Reading the interface between a nanobody and a transcriptional regulator

The binder, a nanobody, covers a patch of helices and adjoining loops on a transcriptional regulator from Streptosporangiaceae, where hydrophobic side chains lie among charged ones. All structures and outcomes here come from comparing computed models, and none is measured.

The target, possibly one domain of the protein: MAPTIRLRDGVPERLKKLFDCSTDMALAETIGIDQSQWSRVARGVSAPGPAFQAQLLLAVEGKDLDFYTLFEVVKGETERRSA

The starting binder: DVQLVESGGGLVQAGGSLRVSCAASGRTSRIRVMGWFRQAPGKEREFVAAINLINDRTYYADSVKGRFTISRDSAKNTVYLQMNSLKPEDTAVYYCAASHSIAALYTPEESKYKYWGQGTQVTVSS

The predicted pose of the binder on its target:
């Protein structure tokens, strides 16, 4: 599979603290990303598309967060089990 | 829920200045954006200005840039619109609006704002 972009583990929790949100629903609303899309990307079921990436980067503008603190490049993979 | 109350509208001569205020009350902790729209008779409501309550960044319609300034009082959940160099074309009902989402700042459409005030009339005479 081709390489892709994923949201880094722990980013949803970090952002909830940043925006003083208690739920993923409140966080998605604050950022302006559809709740279902947020959930799929945060769970790793879907890759973050260009609009998702842009919206999130705009939401954190002025914070000490950039593309590589939020996202990571991963090699395409078949389903692998990890420890 | 959230209530928005505008004040400070009135009659002013062209070239003059006026400041309108919007006080937010109720469950305001999740309000991320406050701003102003205006509607002249026979026209669609249009975006004027908004402020990001998280980082205080401000946004303006081109027609008011350099003449209008939006600001806020963080202690009172109140935003202000200082309107200088007023023109007859600025005559409108000015509405305060608020959103839970910072996305309201990137596409300044009415549909992005959940809460609305009743409006305050600003009339600019020749």
């Amino acid at each position: 599979m081709a390489p892709t972009i994923r949201l880094r583990d722990g980013v949803p929790e970090r952002l909830k603290k940043l925006f003083d949100c208690s739920t993923d629903m409140a966080l998605a609303e604050t950022i302006g990303i559809d709740q279902s899309q947020w959930s799929r990307v945060a769970r790793g079921v879907s890759a973050p598309g260009p609009a998702f990436q842009a919206q999130l980067l705009l939401a954190v503008e002025g914070k000490d967060l950039d593309f590589y603190t939020l996202f990571e490049v991963v090699k395409g993979e078949t389903e692998r089990r990890s420890a | 829920d959230v209530q928005l109350v505008e004040s400070g509208g009135g009659l002013v001569q062209a070239g003059g200045s006026l400041r309108v205020s919007c006080a937010a009350s109720g469950r305001t902790s999740r309000i991320r954006v406050m701003g102003w729209f205006r509607q002249a008779p026979g026209k669609e409501r249009e975006f004027v200005a908004a402020i990001n309550l998280i980082n205080d960044r401000t946004y303006y319609a081109d027609s008011v840039k350099g003449r209008f300034t939006i600001s806020r009082d963080s202690a009172k959940n109140t935003v202000y619109l200082q309107m200088n160099s007023l023109k007859p074309e600025d005559t409108a009902v000015y509405y305060c609006a608020a959103s839970h989402s910072i996305a309201a700042l990137y596409t300044p459409e009415e549909s992005k704002y959940k809460y609305w005030g009743q409006g305050t009339q600003v009339t600019v005479s020749s």

Numbering is sequential along each chain and follows no antibody scheme. CDR1, CDR2 and CDR3 are the nanobody's binding loops. Each trial is built on the best design so far and compared with it, and its substitutions are dropped unless described as kept.

1. How do His100Arg and Tyr106Leu change affinity, given that the original CDR3 residues rest against target Glu29 and Leu58, respectively? They are predicted to lower it. The variant cannot be placed reliably on the target, so no contacts show which substitution is responsible.

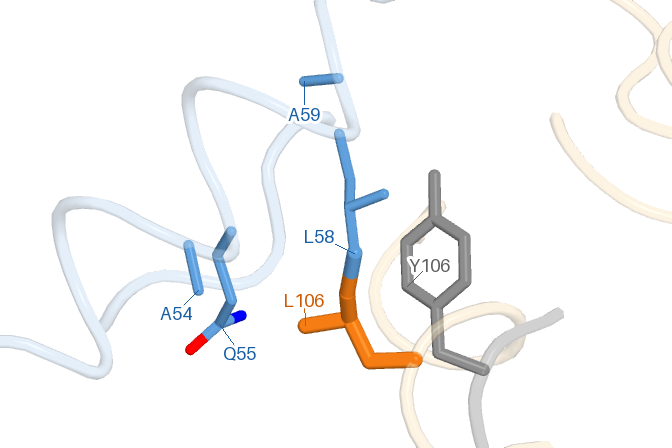
Tyr106Leu near target Gln55, Leu58 and Ala59, with the old side chain gray, the new one orange and target residues blue. These views use one predicted model apiece and draw its polar contacts as dashes; only those that persist from model to model count as bonds in the text.

2. What does Tyr106Ile do on its own, replacing the ring that lies against target Leu58? It reduces predicted affinity. The new pose is uncertain, but since isoleucine is also hydrophobic, tyrosine's shape, reach or hydroxyl may matter here.

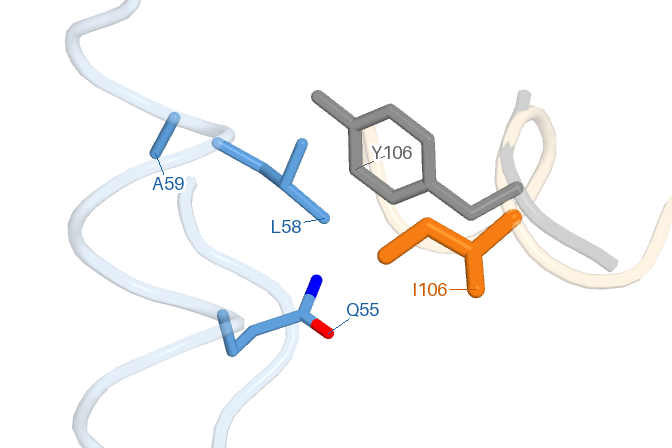
Tyr106Ile beside target Gln55, Leu58 and Ala59.

3. Binder Arg32 in CDR1 hydrogen-bonds to target Thr30 and the Phe19 backbone, while Ile102 in CDR3 touches target Ala59 and pairs backbones with Thr30. Would Arg32Tyr with Ile102Trp make a stronger or weaker candidate? Far weaker, the prediction suggests. No dependable pose emerges, so crowding by the large rings is only a guess.

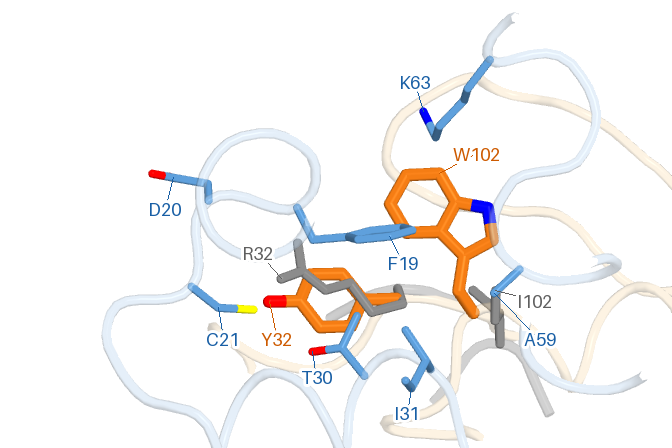
Arg32Tyr and Ile102Trp among target Phe19, Thr30 and Ala59.

4. Binder Arg32 bonds to target Phe19 and Thr30, and Ala103 in CDR3 grazes target Ile31 and Gly32. Does a variant with Arg32Lys and Ala103Arg bind better or worse? Much worse, as modelled. Its placement is unresolved, though lysine has fewer hydrogen-bonding options than arginine, and position 103 may lack room for a long side chain.

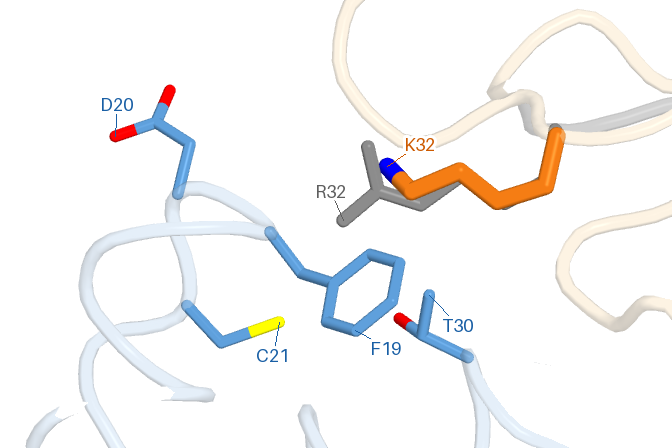
Arg32Lys near target Phe19 and Thr30.

5. What is the outcome of Ser101Gly with Tyr106Ile, where the CDR3 serine hydrogen-bonds to the backbone of target Glu29 and the tyrosine meets target Leu58? A large reduction in predicted binding. There is no trustworthy pose, but the drop exceeds that for Tyr106Ile alone, suggesting that glycine adds a cost, perhaps by loosening the loop.

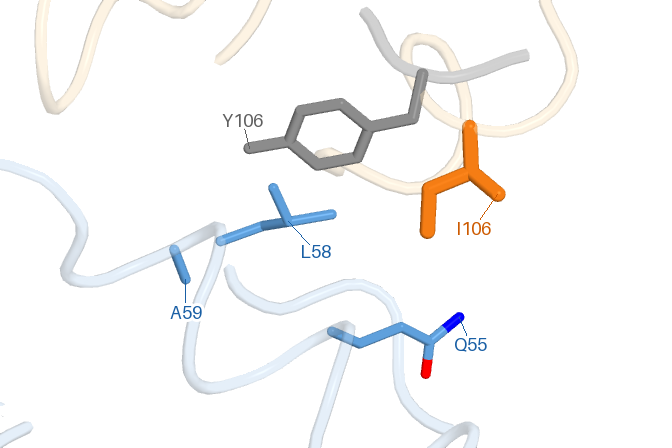
Tyr106Ile with target Gln55, Leu58 and Ala59.

6. Are Arg32Lys and His100Arg tolerated together, when the arginine bonds to target Phe19 and Thr30 and the histidine leans on target Glu29? Yes, with predicted affinity about unchanged, so the starting design stays. Lys32 still touches Thr30 but loses the hydrogen bonds, while Arg100 forms a salt bridge with Glu29. Binder Tyr106 also gains contact with target Gln55 and a bond to the Ile31 backbone. Gains and losses plausibly cancel.

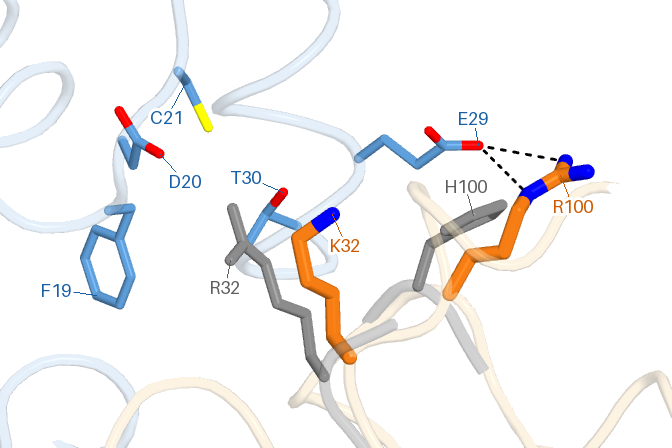
Arg32Lys and His100Arg near target Phe19, Glu29 and Thr30.

7. Binder Arg30 in CDR1 lies against target Ala26, and His100 against target Glu29. How do Arg30Leu and His100Gln change affinity? They lower it in the prediction. The binder's position is too uncertain for contacts to explain this, although removing a positive charge near acidic target residues could contribute.

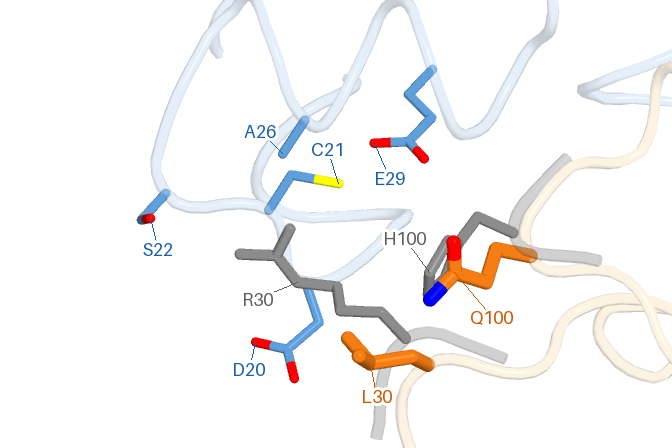
Arg30Leu and His100Gln near target Asp20, Ala26 and Glu29.

8. What does Ile54Ser do to affinity, replacing a CDR2 side chain that sits against target Phe19? It raises predicted affinity greatly and is kept. Ser54 only brushes target Lys63, and binder Arg32 now settles against Phe19. The smaller, polar residue may give its neighbours room to fit, a reminder that a hydrophobic contact is not always worth having.

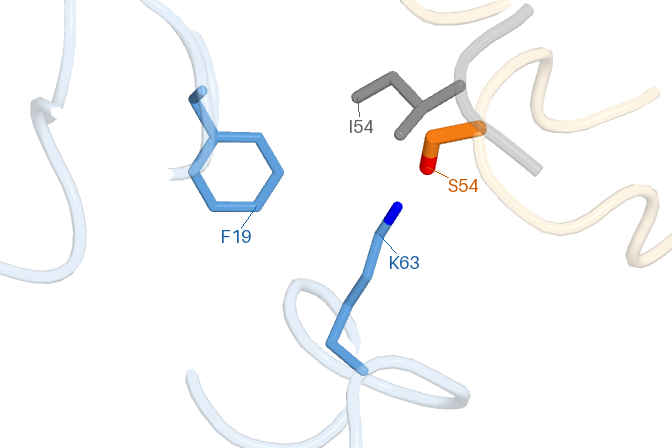
Ile54Ser with target Phe19 and Lys63.

9. Binder His100 contacts target Glu29, and Ala103 skims target Thr30, Ile31 and Gly32. Does a variant with His100Tyr and Ala103Trp bind better or worse than the best design so far? Far worse, by prediction. No reliable pose is found. Both large replacements for Ala103 accompany steep losses, which hints at limited space, but neither is tested alone.

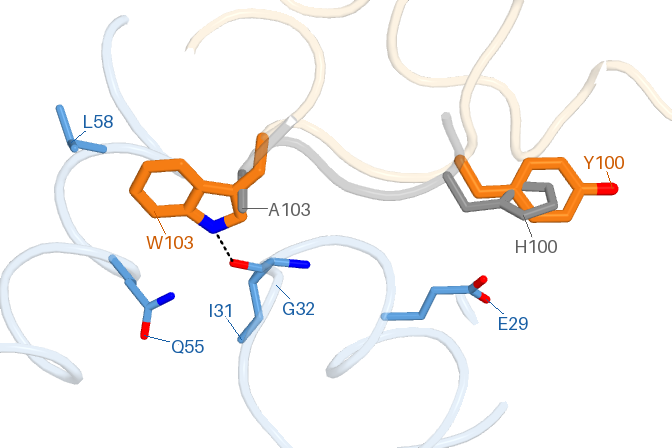
His100Tyr and Ala103Trp near target Glu29, Ile31 and Gly32.

10. What comes of Ser54Asp with Tyr106Phe, where the serine lightly touches target Lys63 and the tyrosine rests on target Leu58? A large fall in computed binding. Asp54 finds no lasting partner, while Phe106 keeps the Leu58 contact. The contacts explain little, though an unpaired charge or the missing hydroxyl could be costly.

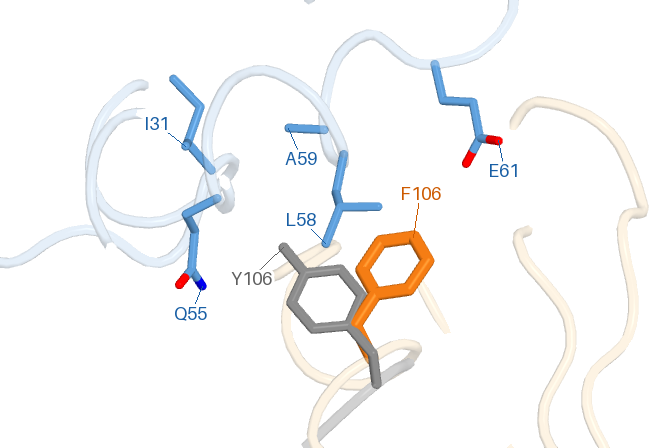
Tyr106Phe near target Gln55, Leu58 and Glu61.

11. In CDR2, Ser54 grazes target Lys63 and Arg57 forms a salt bridge with target Glu61. Are Ser54Leu and Arg57Glu tolerated? No, much of the predicted affinity is lost. Glu57 puts a negative charge beside Glu61, where repulsion is likely. Leu54 meets target Phe19, as isoleucine did, and binder Arg32 loses its packing there, so both substitutions may hurt.

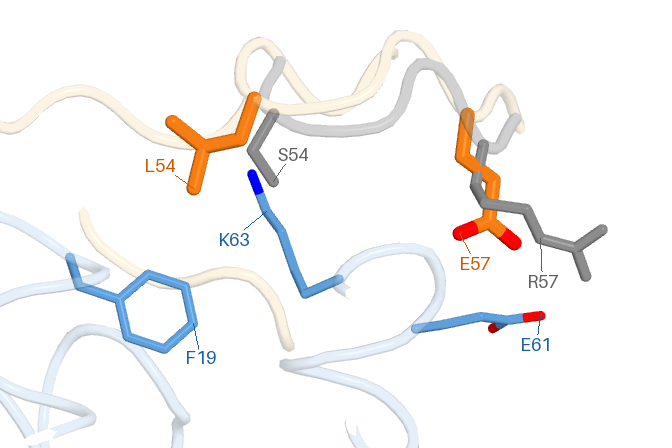
Ser54Leu and Arg57Glu with target Phe19, Glu61 and Lys63.

12. How does His100Ser change affinity, removing the ring that lies against target Glu29? It is expected to lower it. Ser100 still touches Glu29 and adds a hydrogen bond, and binder Lys114 gains a salt bridge to the same glutamate. These contacts do not account for the loss, which shows why extra bonds in a model are no guarantee.

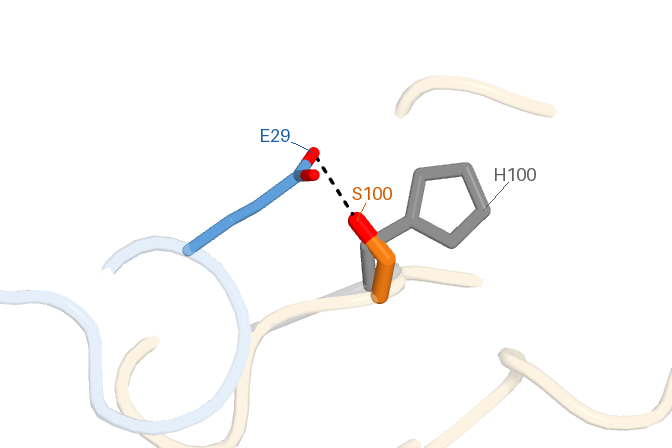
His100Ser beside target Glu29.

13. Binder His100 rests on target Glu29, and Ser101 bonds to that residue's backbone. What do His100Arg and Ser101Thr do to affinity? They raise it in the model, and both are kept. Arg100 forms a salt bridge with Glu29, and Thr101 bonds to the backbones of target Glu29, Thr30 and Gly32, although binder Arg32 loses its packing against target Phe19. Charge pairing, backbone bonding or both could explain the gain.

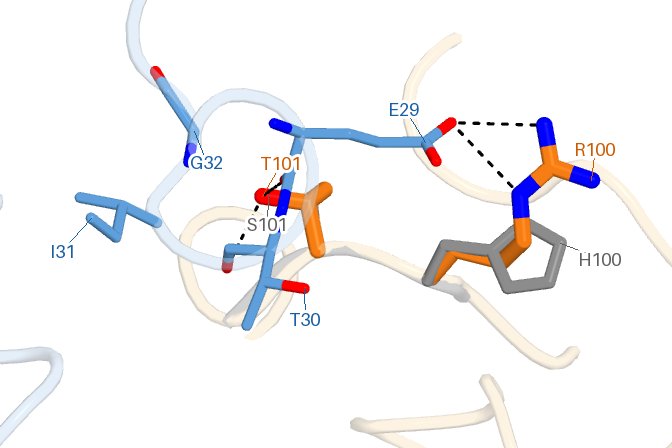
His100Arg and Ser101Thr along target Glu29, Thr30 and Gly32.

14. Binder Arg30 now only skirts target Asp20 and Ala26, while Tyr106 contacts target Leu58 and hydrogen-bonds to Glu61. Would Arg30Tyr with Tyr106Trp make a stronger or weaker candidate? Weaker, as predicted. Tyr30 makes no consistent contact, and Trp106 retains Leu58 without the Glu61 bond. This fits a role for the hydroxyl of Tyr106, though position 30 may share the blame.

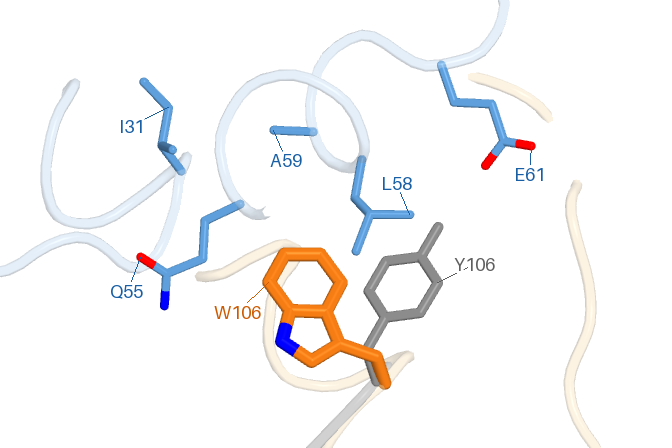
Tyr106Trp near target Gln55, Leu58 and Glu61.

15. Binder Arg100 pairs with target Glu29, while Ile102 nestles against target Phe19 and Ala59 and bonds to the Thr30 backbone. Does a variant with Arg100Met and Ile102Val bind better or worse? Predicted binding drops sharply. Met100 touches Glu29 without a salt bridge, and the shorter Val102 keeps the other contacts but no longer reaches Phe19. Either loss could matter.

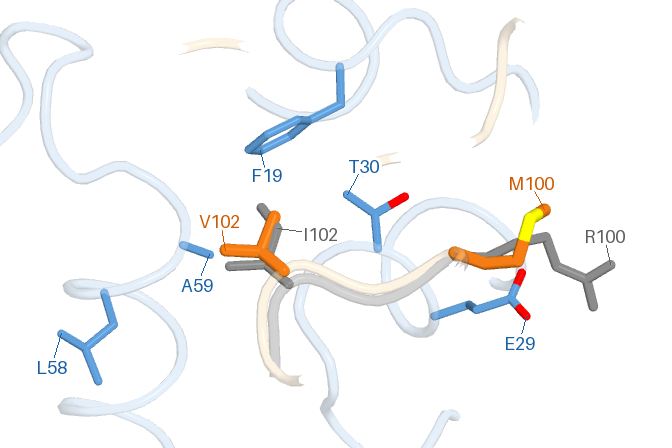
Arg100Met and Ile102Val among target Phe19, Glu29, Thr30 and Ala59.

16. What is the outcome of Ser54Arg with Asn55Asp in CDR2, where the serine brushes target Lys63 and the asparagine bonds to the backbone of target Glu61? A large reduction in modelled binding. Arg54 bonds to the backbone of target Leu18 but brings positive charge close to Lys63, while Asp55 trades the Glu61 bond for a salt bridge with Lys63. Repulsion, bulk or the lost bond may outweigh the additions.

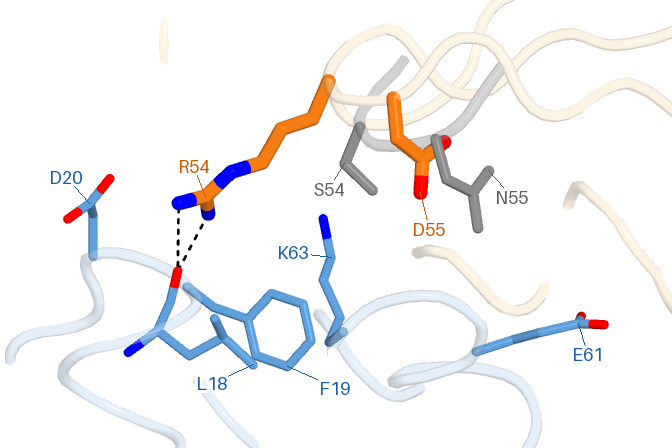
Ser54Arg and Asn55Asp near target Leu18, Glu61 and Lys63.

17. Are Arg57Asn and Arg100Tyr tolerated, when these arginines form salt bridges with target Glu61 and Glu29, respectively? No, predicted affinity falls. Asn57 hydrogen-bonds to Glu61 and Tyr100 lies against Glu29, so both glutamates still have partners. Neutral contacts seem unable to make up for the charge pairs.

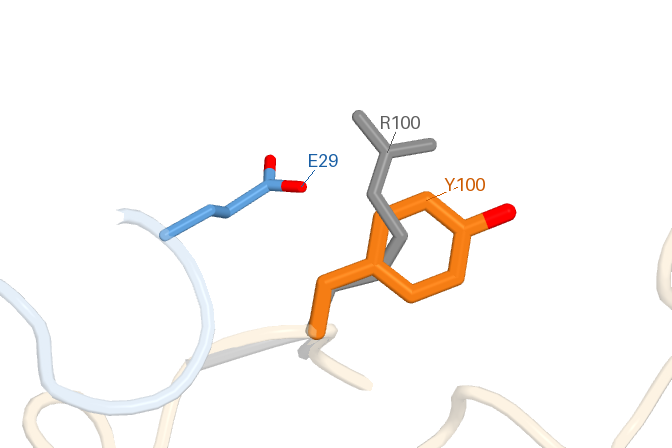
Arg100Tyr beside target Glu29.

18. How does Arg32Gln change affinity, given the arginine's hydrogen bonds to target Thr30 and the Phe19 backbone? It lowers computed affinity. Gln32 stays against Thr30 but makes neither bond, just as lysine did. Because this substitution comes alone, it is the clearest sign that arginine matters here, probably through its hydrogen-bonding guanidinium group.

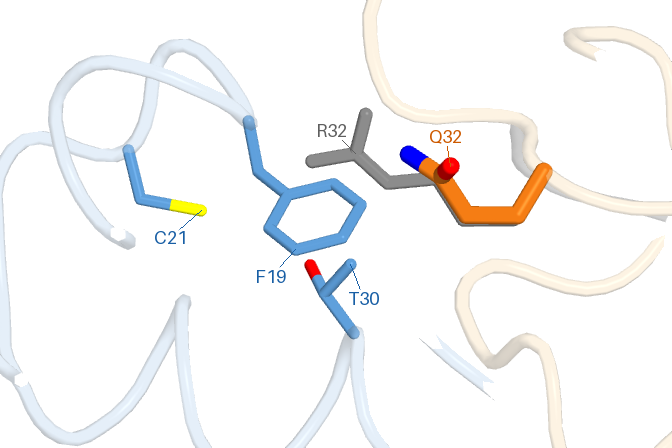
Arg32Gln with target Phe19, Cys21 and Thr30.

19. In CDR3, Thr101 bonds to the backbones of target Glu29, Thr30 and Gly32, while Leu105 has no stable contact. What do Thr101Ser and Leu105Ala do to affinity? They are predicted to raise it, and both are kept. Ser101 retains only the Glu29 bond, Ala105 also lacks a steady partner, and binder Ser54 gains a backbone hydrogen bond with target Lys63. The local contacts do not explain the gain, which may reflect a small shift in how the binder sits.

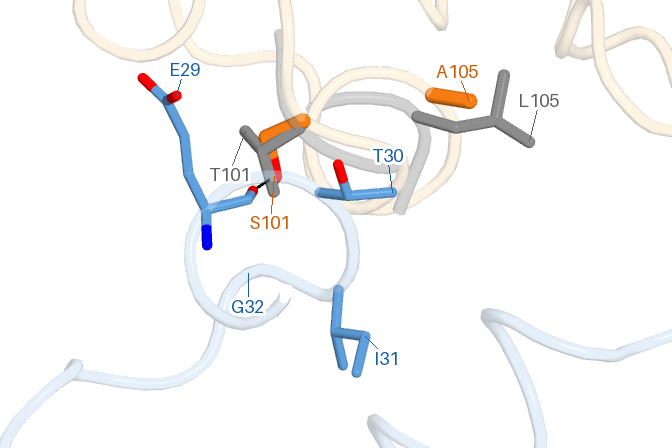
Thr101Ser and Leu105Ala with target Glu29, Thr30 and Gly32.

The best design overall carries Ile54Ser, His100Arg and Leu105Ala, with position 101 back to serine. It is predicted to bind far better than the starting design, and its interface is modelled with confidence.

Its sequence: DVQLVESGGGLVQAGGSLRVSCAASGRTSRIRVMGWFRQAPGKEREFVAAINLSNDRTYYADSVKGRFTISRDSAKNTVYLQMNSLKPEDTAVYYCAASRSIAAAYTPEESKYKYWGQGTQVTVSS

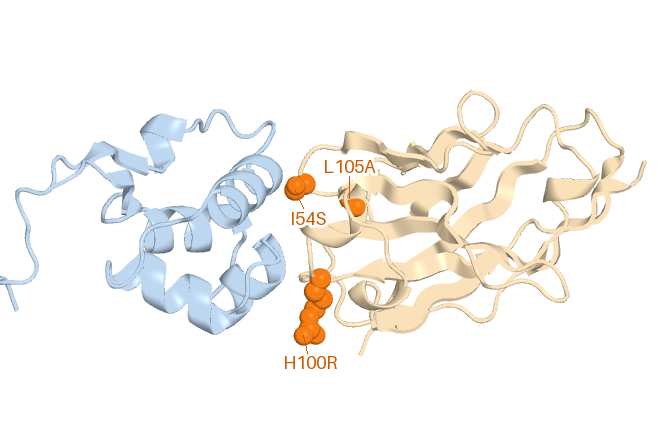
The whole final complex, with the target pale blue, the binder pale orange and the side chains that differ from the start as orange spheres.

What does this target want from a binder? The predictions favor arginine at binder positions 32, 57 and 100. Arg32 hydrogen-bonds to target Thr30 and the Phe19 backbone, while Arg57 and Arg100 pair with target Glu61 and Glu29. Hydrophobic contact comes from binder Ile102, long enough to span target Phe19 and Ala59, and from Tyr106 against target Leu58. Small polar residues complete the fit, with binder Ser54 beside target Lys63, and Asn55 and Ser101 bonding to the target's backbone. Alanine suffices at position 105.

The predictions disfavor a bulky hydrophobic residue at binder position 54, glutamine at 32, serine at 100 and an aliphatic replacement for Tyr106. On the less certain evidence of paired substitutions, they also argue against charge at 54, an acid at 57, glycine at 101, resizing Ile102 and enlarging Ala103.